The surface covered by this minibinder was a patch of short strands and neighbouring loops, mixing aromatic, aliphatic and charged side chains, on the biotin carboxyl carrier protein subunit of a bacterial acetyl-CoA carboxylase. All structures and effects described here were computed, with the designs judged at the binding interface, and none was measured.

Target sequence: MRKEKEPGYLNIDSTLYKTRLSPKYENRKPYEPVNPNLVRSYIPGTIIEVLVQAGQKVNPGDDLLVLDAMKMKNLIKCRIKGKIKKVNVSPGDKVSKGEILIETDPEL

Starting binder sequence: SSYIEEYAEELKAYGGPFGYMAEMFYFVPDNYPDMSEEDLRELKERMKAVGDKYKGKIKSPEEFDKFMDEAEEVMMEVVEKFKAAQNQ

Backbone model:
Amino acid sequence: MRKEKEPGYLNIDSTLYKTRLSPKYENRKPYEPVNPNLVRSYIPGTIIEVLVQAGQKVNPGDDLLVLDAMKMKNLIKCRIKGKIKKVNVSPGDKVSKGEILIETDPEL
Amino acid sequence: SSYIEEYAEELKAYGGPFGYMAEMFYFVPDNYPDMSEEDLRELKERMKAVGDKYKGKIKSPEEFDKFMDEAEEVMMEVVEKFKAAQNQ
Repeated sequence: MRKEKEPGYLNIDSTLYKTRLSPKYENRKPYEPVNPNLVRSYIPGTIIEVLVQAGQKVNPGDDLLVLDAMKMKNLIKCRIKGKIKKVNVSPGDKVSKGEILIETDPEL
Repeated sequence: SSYIEEYAEELKAYGGPFGYMAEMFYFVPDNYPDMSEEDLRELKERMKAVGDKYKGKIKSPEEFDKFMDEAEEVMMEVVEKFKAAQNQ
């Protein structure tokens, strides 16, 4: 893939669509097939707490983040067993639907 | 509980944008484990209506955003109904 700053493409049912891609929208890749190694926010909100750090071992069901959404605090939970590779957010960050919050490395 | 798992697996099998709806569908029981079976059935039925409305019809990023907005609205309405009942 070339490194140029062209409008991005969204793949829907094997049809590519040209979109406006800004740096903000590049981090939001909501249409890509679900990657279980990426923890996304599927609702908009504000990060209140980050409960994990890079290198930390995690199991399914572990609490990762507290998100202020739907007028209350909500937990974002881990779906995999593995380790935290990277935490892309900090307390106070506003996040959009589909935004990548945490990257993981699955066990094995 | 089984309603959630069965439909979420069906959504993942559709592929594409429906995987995002499946993840949204798990969010509710993770955060509201005391929801009644009736509330969870309502969530499933209403989410399925959104999924069926958009199956094979998402042709643009705008349609994808609209699909996700409608799914979120269903989730919020079901959650708000549940929260109101808890205050009784």

The 88-residue starting binder could not be placed on the target with confidence. Each variant was built on, and compared with, the best design up to that point, called the parent sequence. Mutations always refer to the binder.

The first variant, D30E with N31Y, was predicted to weaken binding. It lengthened an acidic side chain in helix 2 and replaced the small amide beside it with an aromatic ring. Neither design had a reliable pose, so no contacts explained the decline.

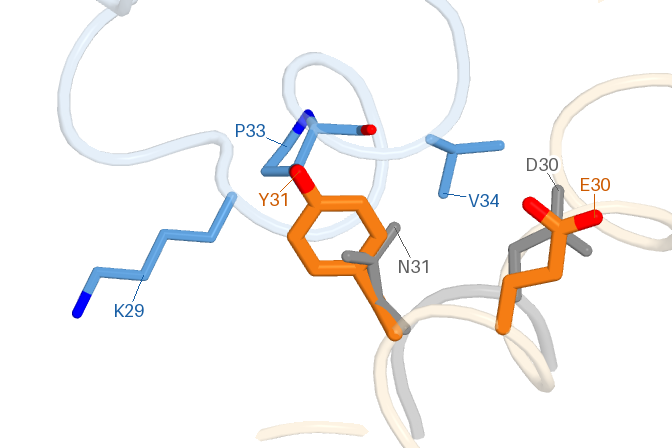
D30E and N31Y near target K29, P33 and V34, with the old binder laid onto the new pose, old side chains in gray, new ones in orange and target residues in blue. In every panel, a dashed line is a polar contact in that particular model; some don't hold up in repeat predictions, and the text doesn't count them.

D69N and E72D, both in helix 4, were also predicted to weaken binding. One removed a negative charge and the other drew a charge closer to the backbone. The pose remained unsettled, and the starting design stayed the parent sequence.

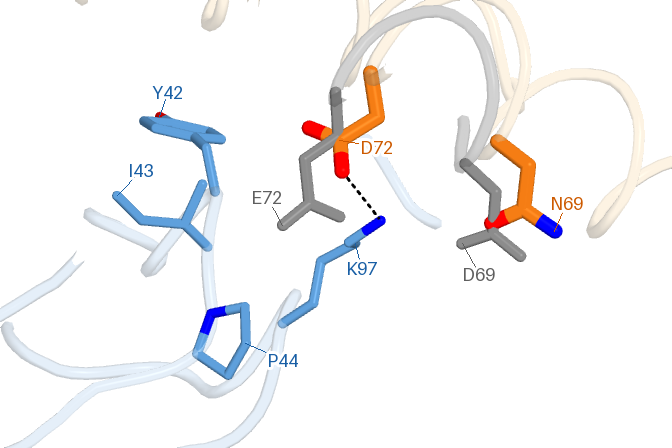
D69N and E72D with target Y42, I43, P44 and K97.

P17V with P61D was predicted to strengthen binding, and the pair was carried forward. The binder now had a credible pose, although its V17 made no lasting target contact and its D61 only grazed target Y31. Proline lacks a backbone amide hydrogen and restricts backbone geometry, so replacing it in helices 2 and 4 may have helped through the binder's own fold.

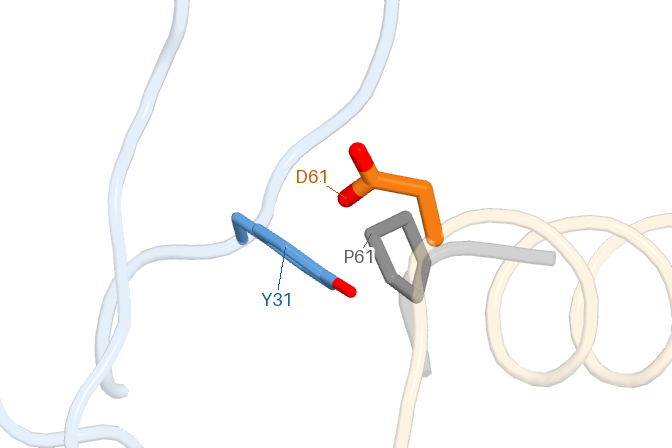
P61D beside target Y31, with the old binder laid onto the new pose.

Combining G15E with F27W weakened predicted binding. Binder G15 lay in a loop without stable target contacts, while F27, in helix 2, nestled against target I43, M70, N74 and I76. The variant could not be docked reliably. Tryptophan may have been too large for that mostly hydrophobic site, though the loop may also have needed its flexible glycine.

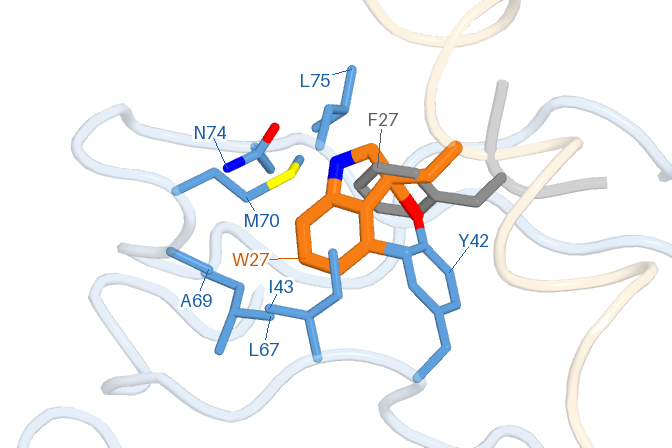
F27W among target Y42, I43, M70 and N74.

Binding was predicted to weaken with V17G and M76L, and the pose became uncertain. Binder V17 had no persistent contact, but glycine tends to destabilize helices. Binder M76, in helix 4, had rested against target M70, a fit that the shorter, branched leucine might not reproduce.

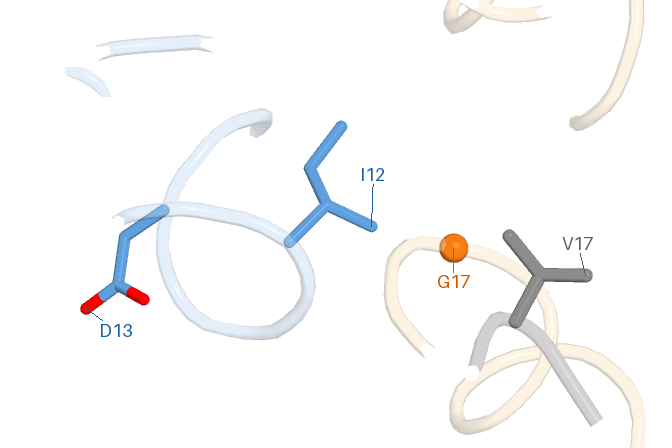
V17G with target I12 and D13.

The triple mutation M24Y, Y32F and K59E was predicted to weaken binding. In the parent sequence, M24 of helix 2 lay against target Y42, loop residue Y32 lay against target M72, and loop residue K59 had no regular partner. The variant added a ring, removed a hydroxyl and reversed a charge all at once, and its ill-defined pose did not show which mattered.

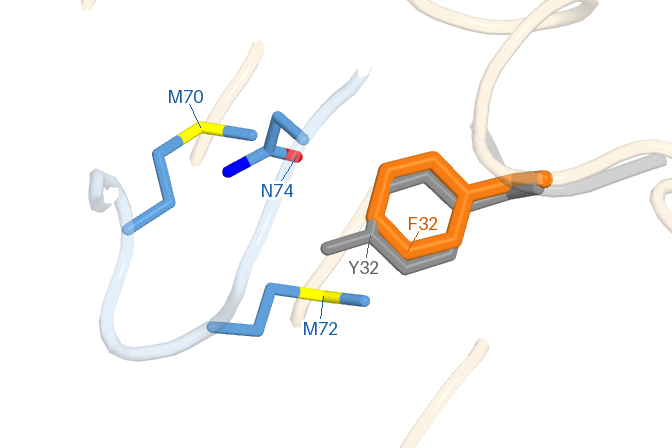
Y32F near target M70, M72 and N74, with the variant laid onto the earlier pose.

E23Y together with F64W was predicted to weaken binding severely. Binder E23, in helix 2, had both hydrogen-bonded to and leaned on target Y42, while F64, in helix 4, had met the ring of target Y31. No dependable pose remained. Both replacements were bulkier and may have crowded these target tyrosines.

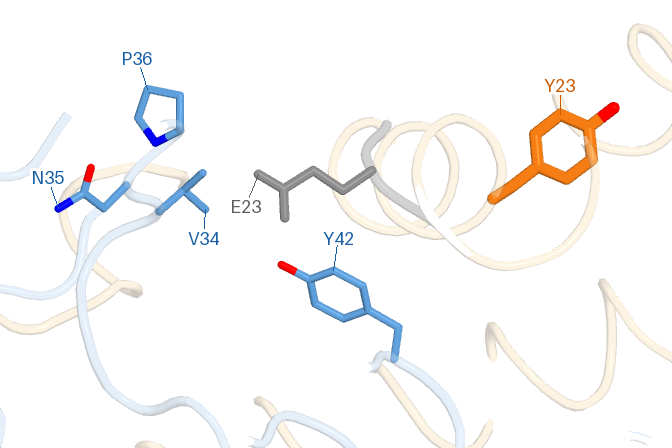
E23Y near target V34 and Y42, with the variant laid onto the earlier pose.

A large loss of predicted binding also followed D30R and D69E. Binder D30 had lain against target K77 and formed a salt bridge with target R79, and binder D69 had formed one with target K97. Arginine at position 30 would bring a positive charge to an already positive patch, a plausible reason the pose was no longer secure. D69E kept its charge but altered its reach, and may have contributed.

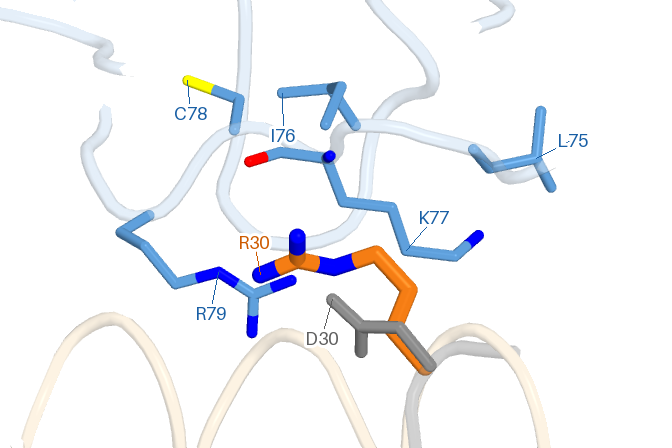
D30R near target K77 and R79, with the variant laid onto the earlier pose.

K57R and K59R, two conservative loop mutations, were predicted to weaken binding. Neither lysine had been in sustained contact with the target, and both positions stayed positive. The contacts did not explain why the pose became doubtful.

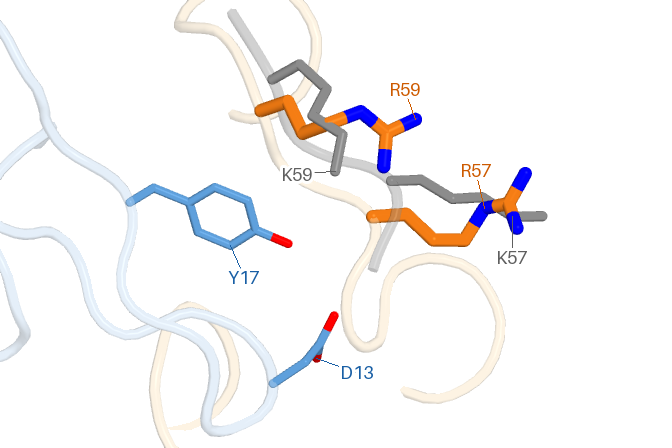
K57R and K59R with target D13 and Y17, with the variant laid onto the earlier pose.

With Y26L and K55D, predicted binding again weakened and the placement was unreliable. Binder Y26, in helix 2, had packed against target R79. An aromatic ring offers arginine a flat face that leucine cannot, which may account for the loss. K55D, however, also reversed a charge in a binder loop, at a position with no stable target contact.

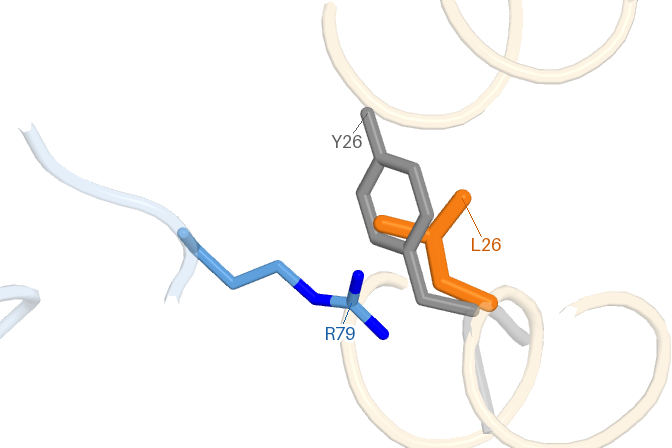
Y26L beside target R79.

F18L paired with D65V was predicted to weaken binding. Binder F18, in helix 2, had no consistent target partner, and D65, in helix 4, only brushed target R28. The pose was unresolved, and such sparse contacts explained little. Valine is a poor helix former, and the smaller leucine may have altered the binder's internal packing.

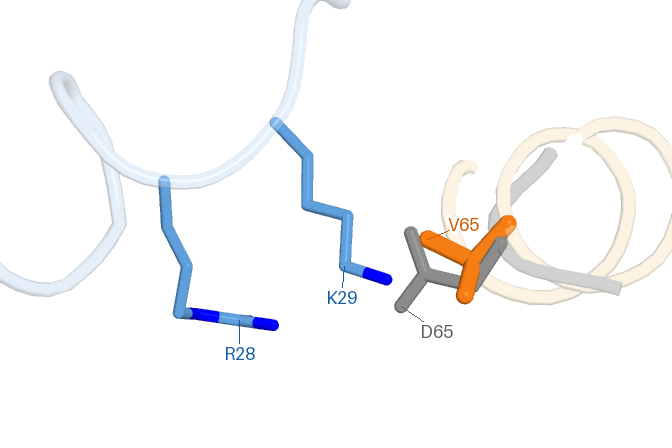
D65V near target R28 and K29, with the variant laid onto the earlier pose.

M24Y and Y32F, this time without K59E, were predicted to strengthen binding and entered the parent sequence. Binder Y24 kept the methionine's contact with target Y42 and added a hydrogen bond to that residue's backbone, while binder F32 stayed against target M72. As the pose shifted, binder M75 reached target M70 and binder N31 lost its packing against target L75. The new hydrogen bond was a likely contributor, although the two mutations were not separated. The comparison with the earlier triple mutation indicated that K59E had been harmful in that setting.

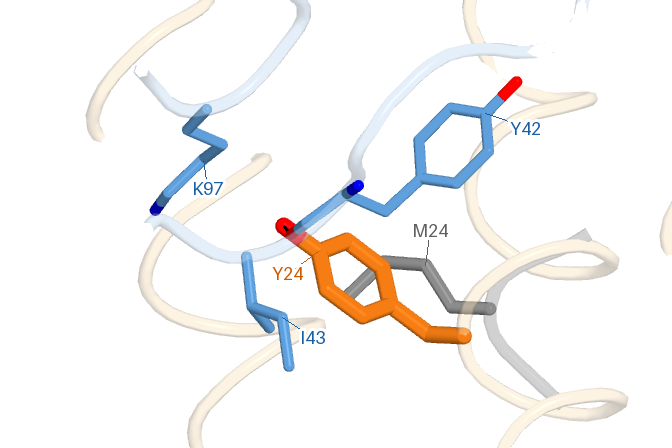
M24Y with target Y42, I43 and K97.

The combination of F32Y, E62R and K83R was predicted to weaken binding and left the pose in doubt. It returned a polar hydroxyl to the ring that lay against target M72. In helix 4, binder E62 had lacked a steady partner and K83 had only skimmed target M70. Both the hydroxyl and the added positive charge were possible causes.

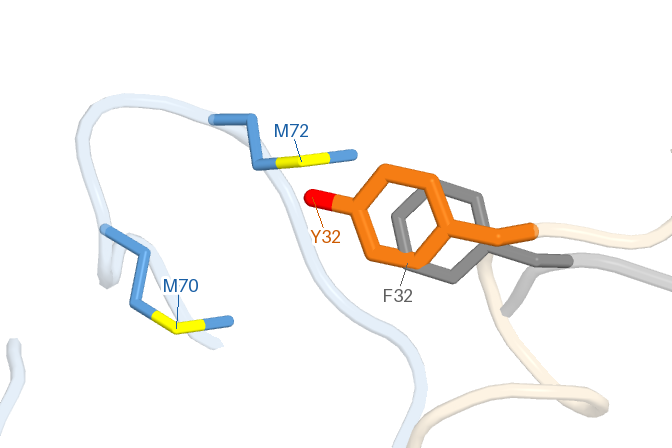
F32Y beside target M70 and M72.

Predicted binding weakened sharply with G16R and Y26E, and no clear pose emerged. Binder G16, in a loop, had lightly touched target P33 and V34, where a long arginine might not fit. Glutamate at position 26 could in principle pair with target R79, but like the earlier leucine it gave up the ring that had rested there.

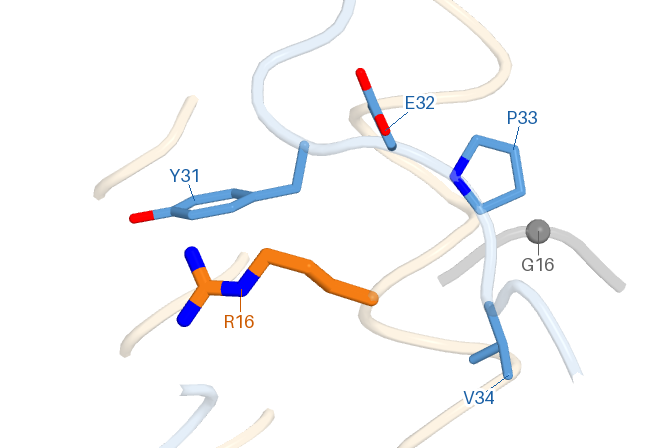
G16R near target Y31, E32, P33 and V34, with the variant laid onto the earlier pose.

S2N, P29A and K59E together were predicted to strengthen binding, and all were retained. Binder positions 2, in a loop, and 29, in helix 2, made no lasting target contact before or after, while E59 now grazed target R28 and P30. In the shifted pose, binder E5 formed a salt bridge with target R79, F32 reached target M70 and M68 reached target Y42, while binder Y20 left target R40. Replacing another helical proline may have helped. Since K59E had hurt before, either its effect depended on its neighbours or the other mutations outweighed it.

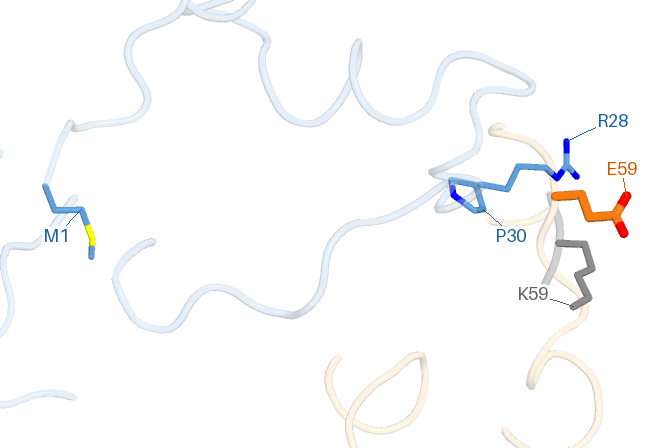
K59E with target M1, R28 and P30.

I4T with A71L was predicted to strengthen binding substantially, giving a new parent sequence. Neither position, in helices 1 and 4 respectively, held a stable target contact in either design. The pose moved again, with binder M75 trading target M70 for target I43 and binder E5 losing its salt bridge to target R79. These changes did not readily explain so large a gain. The mutations may have acted indirectly, by adjusting how the binder's helices sat together.

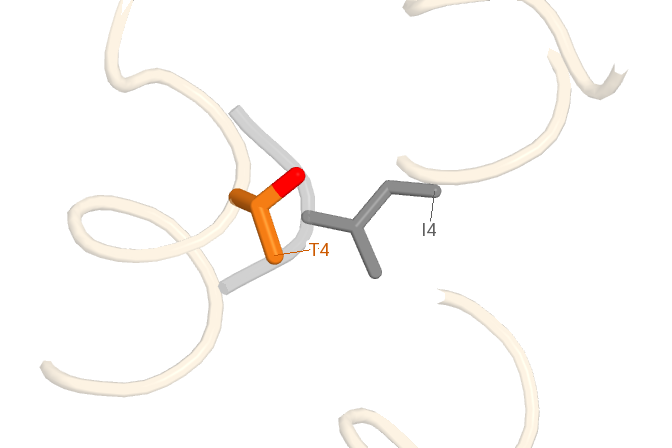
I4T, with the old binder laid onto the new pose and no target residue near enough to be drawn.

E23I, Y24F and K83H were predicted to weaken binding greatly, and the pose could no longer be trusted. Binder E23 had lain against target V34 and Y42, while binder Y24 and K83 had hydrogen-bonded to the backbones of target Y42 and M70, respectively. Phenylalanine lacks the tyrosine hydroxyl and histidine lacks lysine's reach, so both bonds may have gone. The branched isoleucine may also have fitted poorly.

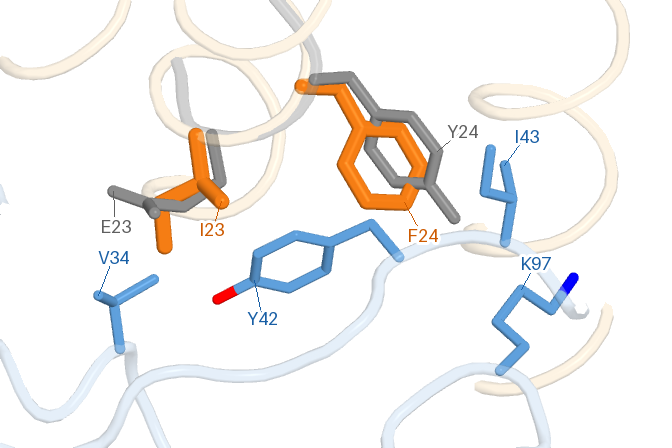
E23I and Y24F near target V34, Y42, I43 and K97, with the variant laid onto the earlier pose.

For Y26W with N31D, the prediction was much weaker binding, with no well-defined pose. Binder N31, in helix 2, had packed against target N74 and L75 and hydrogen-bonded to the L75 backbone. Aspartate has a similar shape but adds a charge and loses the amide's hydrogen-bond donor. Tryptophan kept position 26 aromatic, though its larger ring may have sat poorly against target R79.

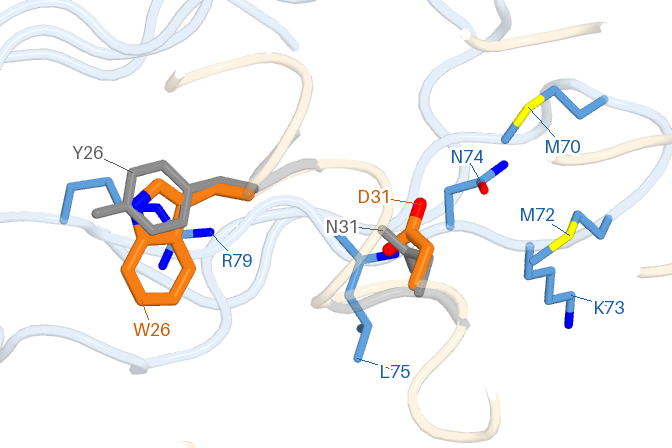
Y26W and N31D near target M70, N74, L75 and R79, with the variant laid onto the earlier pose.

The best design overall was the variant that introduced I4T and A71L, which also carried S2N, P17V, M24Y, P29A, Y32F, K59E and P61D. It had a confidently modelled interface and was predicted to bind far more strongly than the starting design.

Final binder sequence: SNYTEEYAEELKAYGGVFGYMAEYFYFVADNFPDMSEEDLRELKERMKAVGDKYKGKIESDEEFDKFMDELEEVMMEVVEKFKAAQNQ

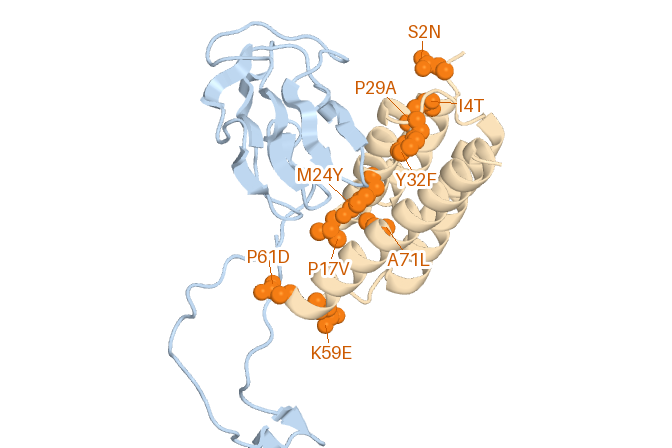
The final complex, with the target in pale blue, the binder in pale orange and side chains that differ from the start as orange spheres.

On this target, the predictions favored aromatic and hydrophobic side chains from helices 2 and 4 and the nearby loops. Binder F27, F32, M75 and M76 together covered target I43, M70 and M72. Binder Y20, E23, Y24 and M68 lay against target Y42, and binder V17, I58 and F64 against target Y31. Hydrogen bonds to the target backbone accompanied this packing, from binder Y20 to E32, Y24 to Y42, N31 to L75 and K83 to M70. The target's basic residues were best met by acids, with binder D30 at R79 and binder D69 and E72 at K97, supported by the ring of binder Y26 against target R79.

The predictions disfavored variants with tryptophan at binder positions 26, 27 or 64, a positive charge at 30, or replacements for G15, G16, E23, Y26 or N31. They favored variants that removed helical prolines, and rewarded some changes outside the interface. Because every variant combined mutations, these preferences for individual positions remained inferences.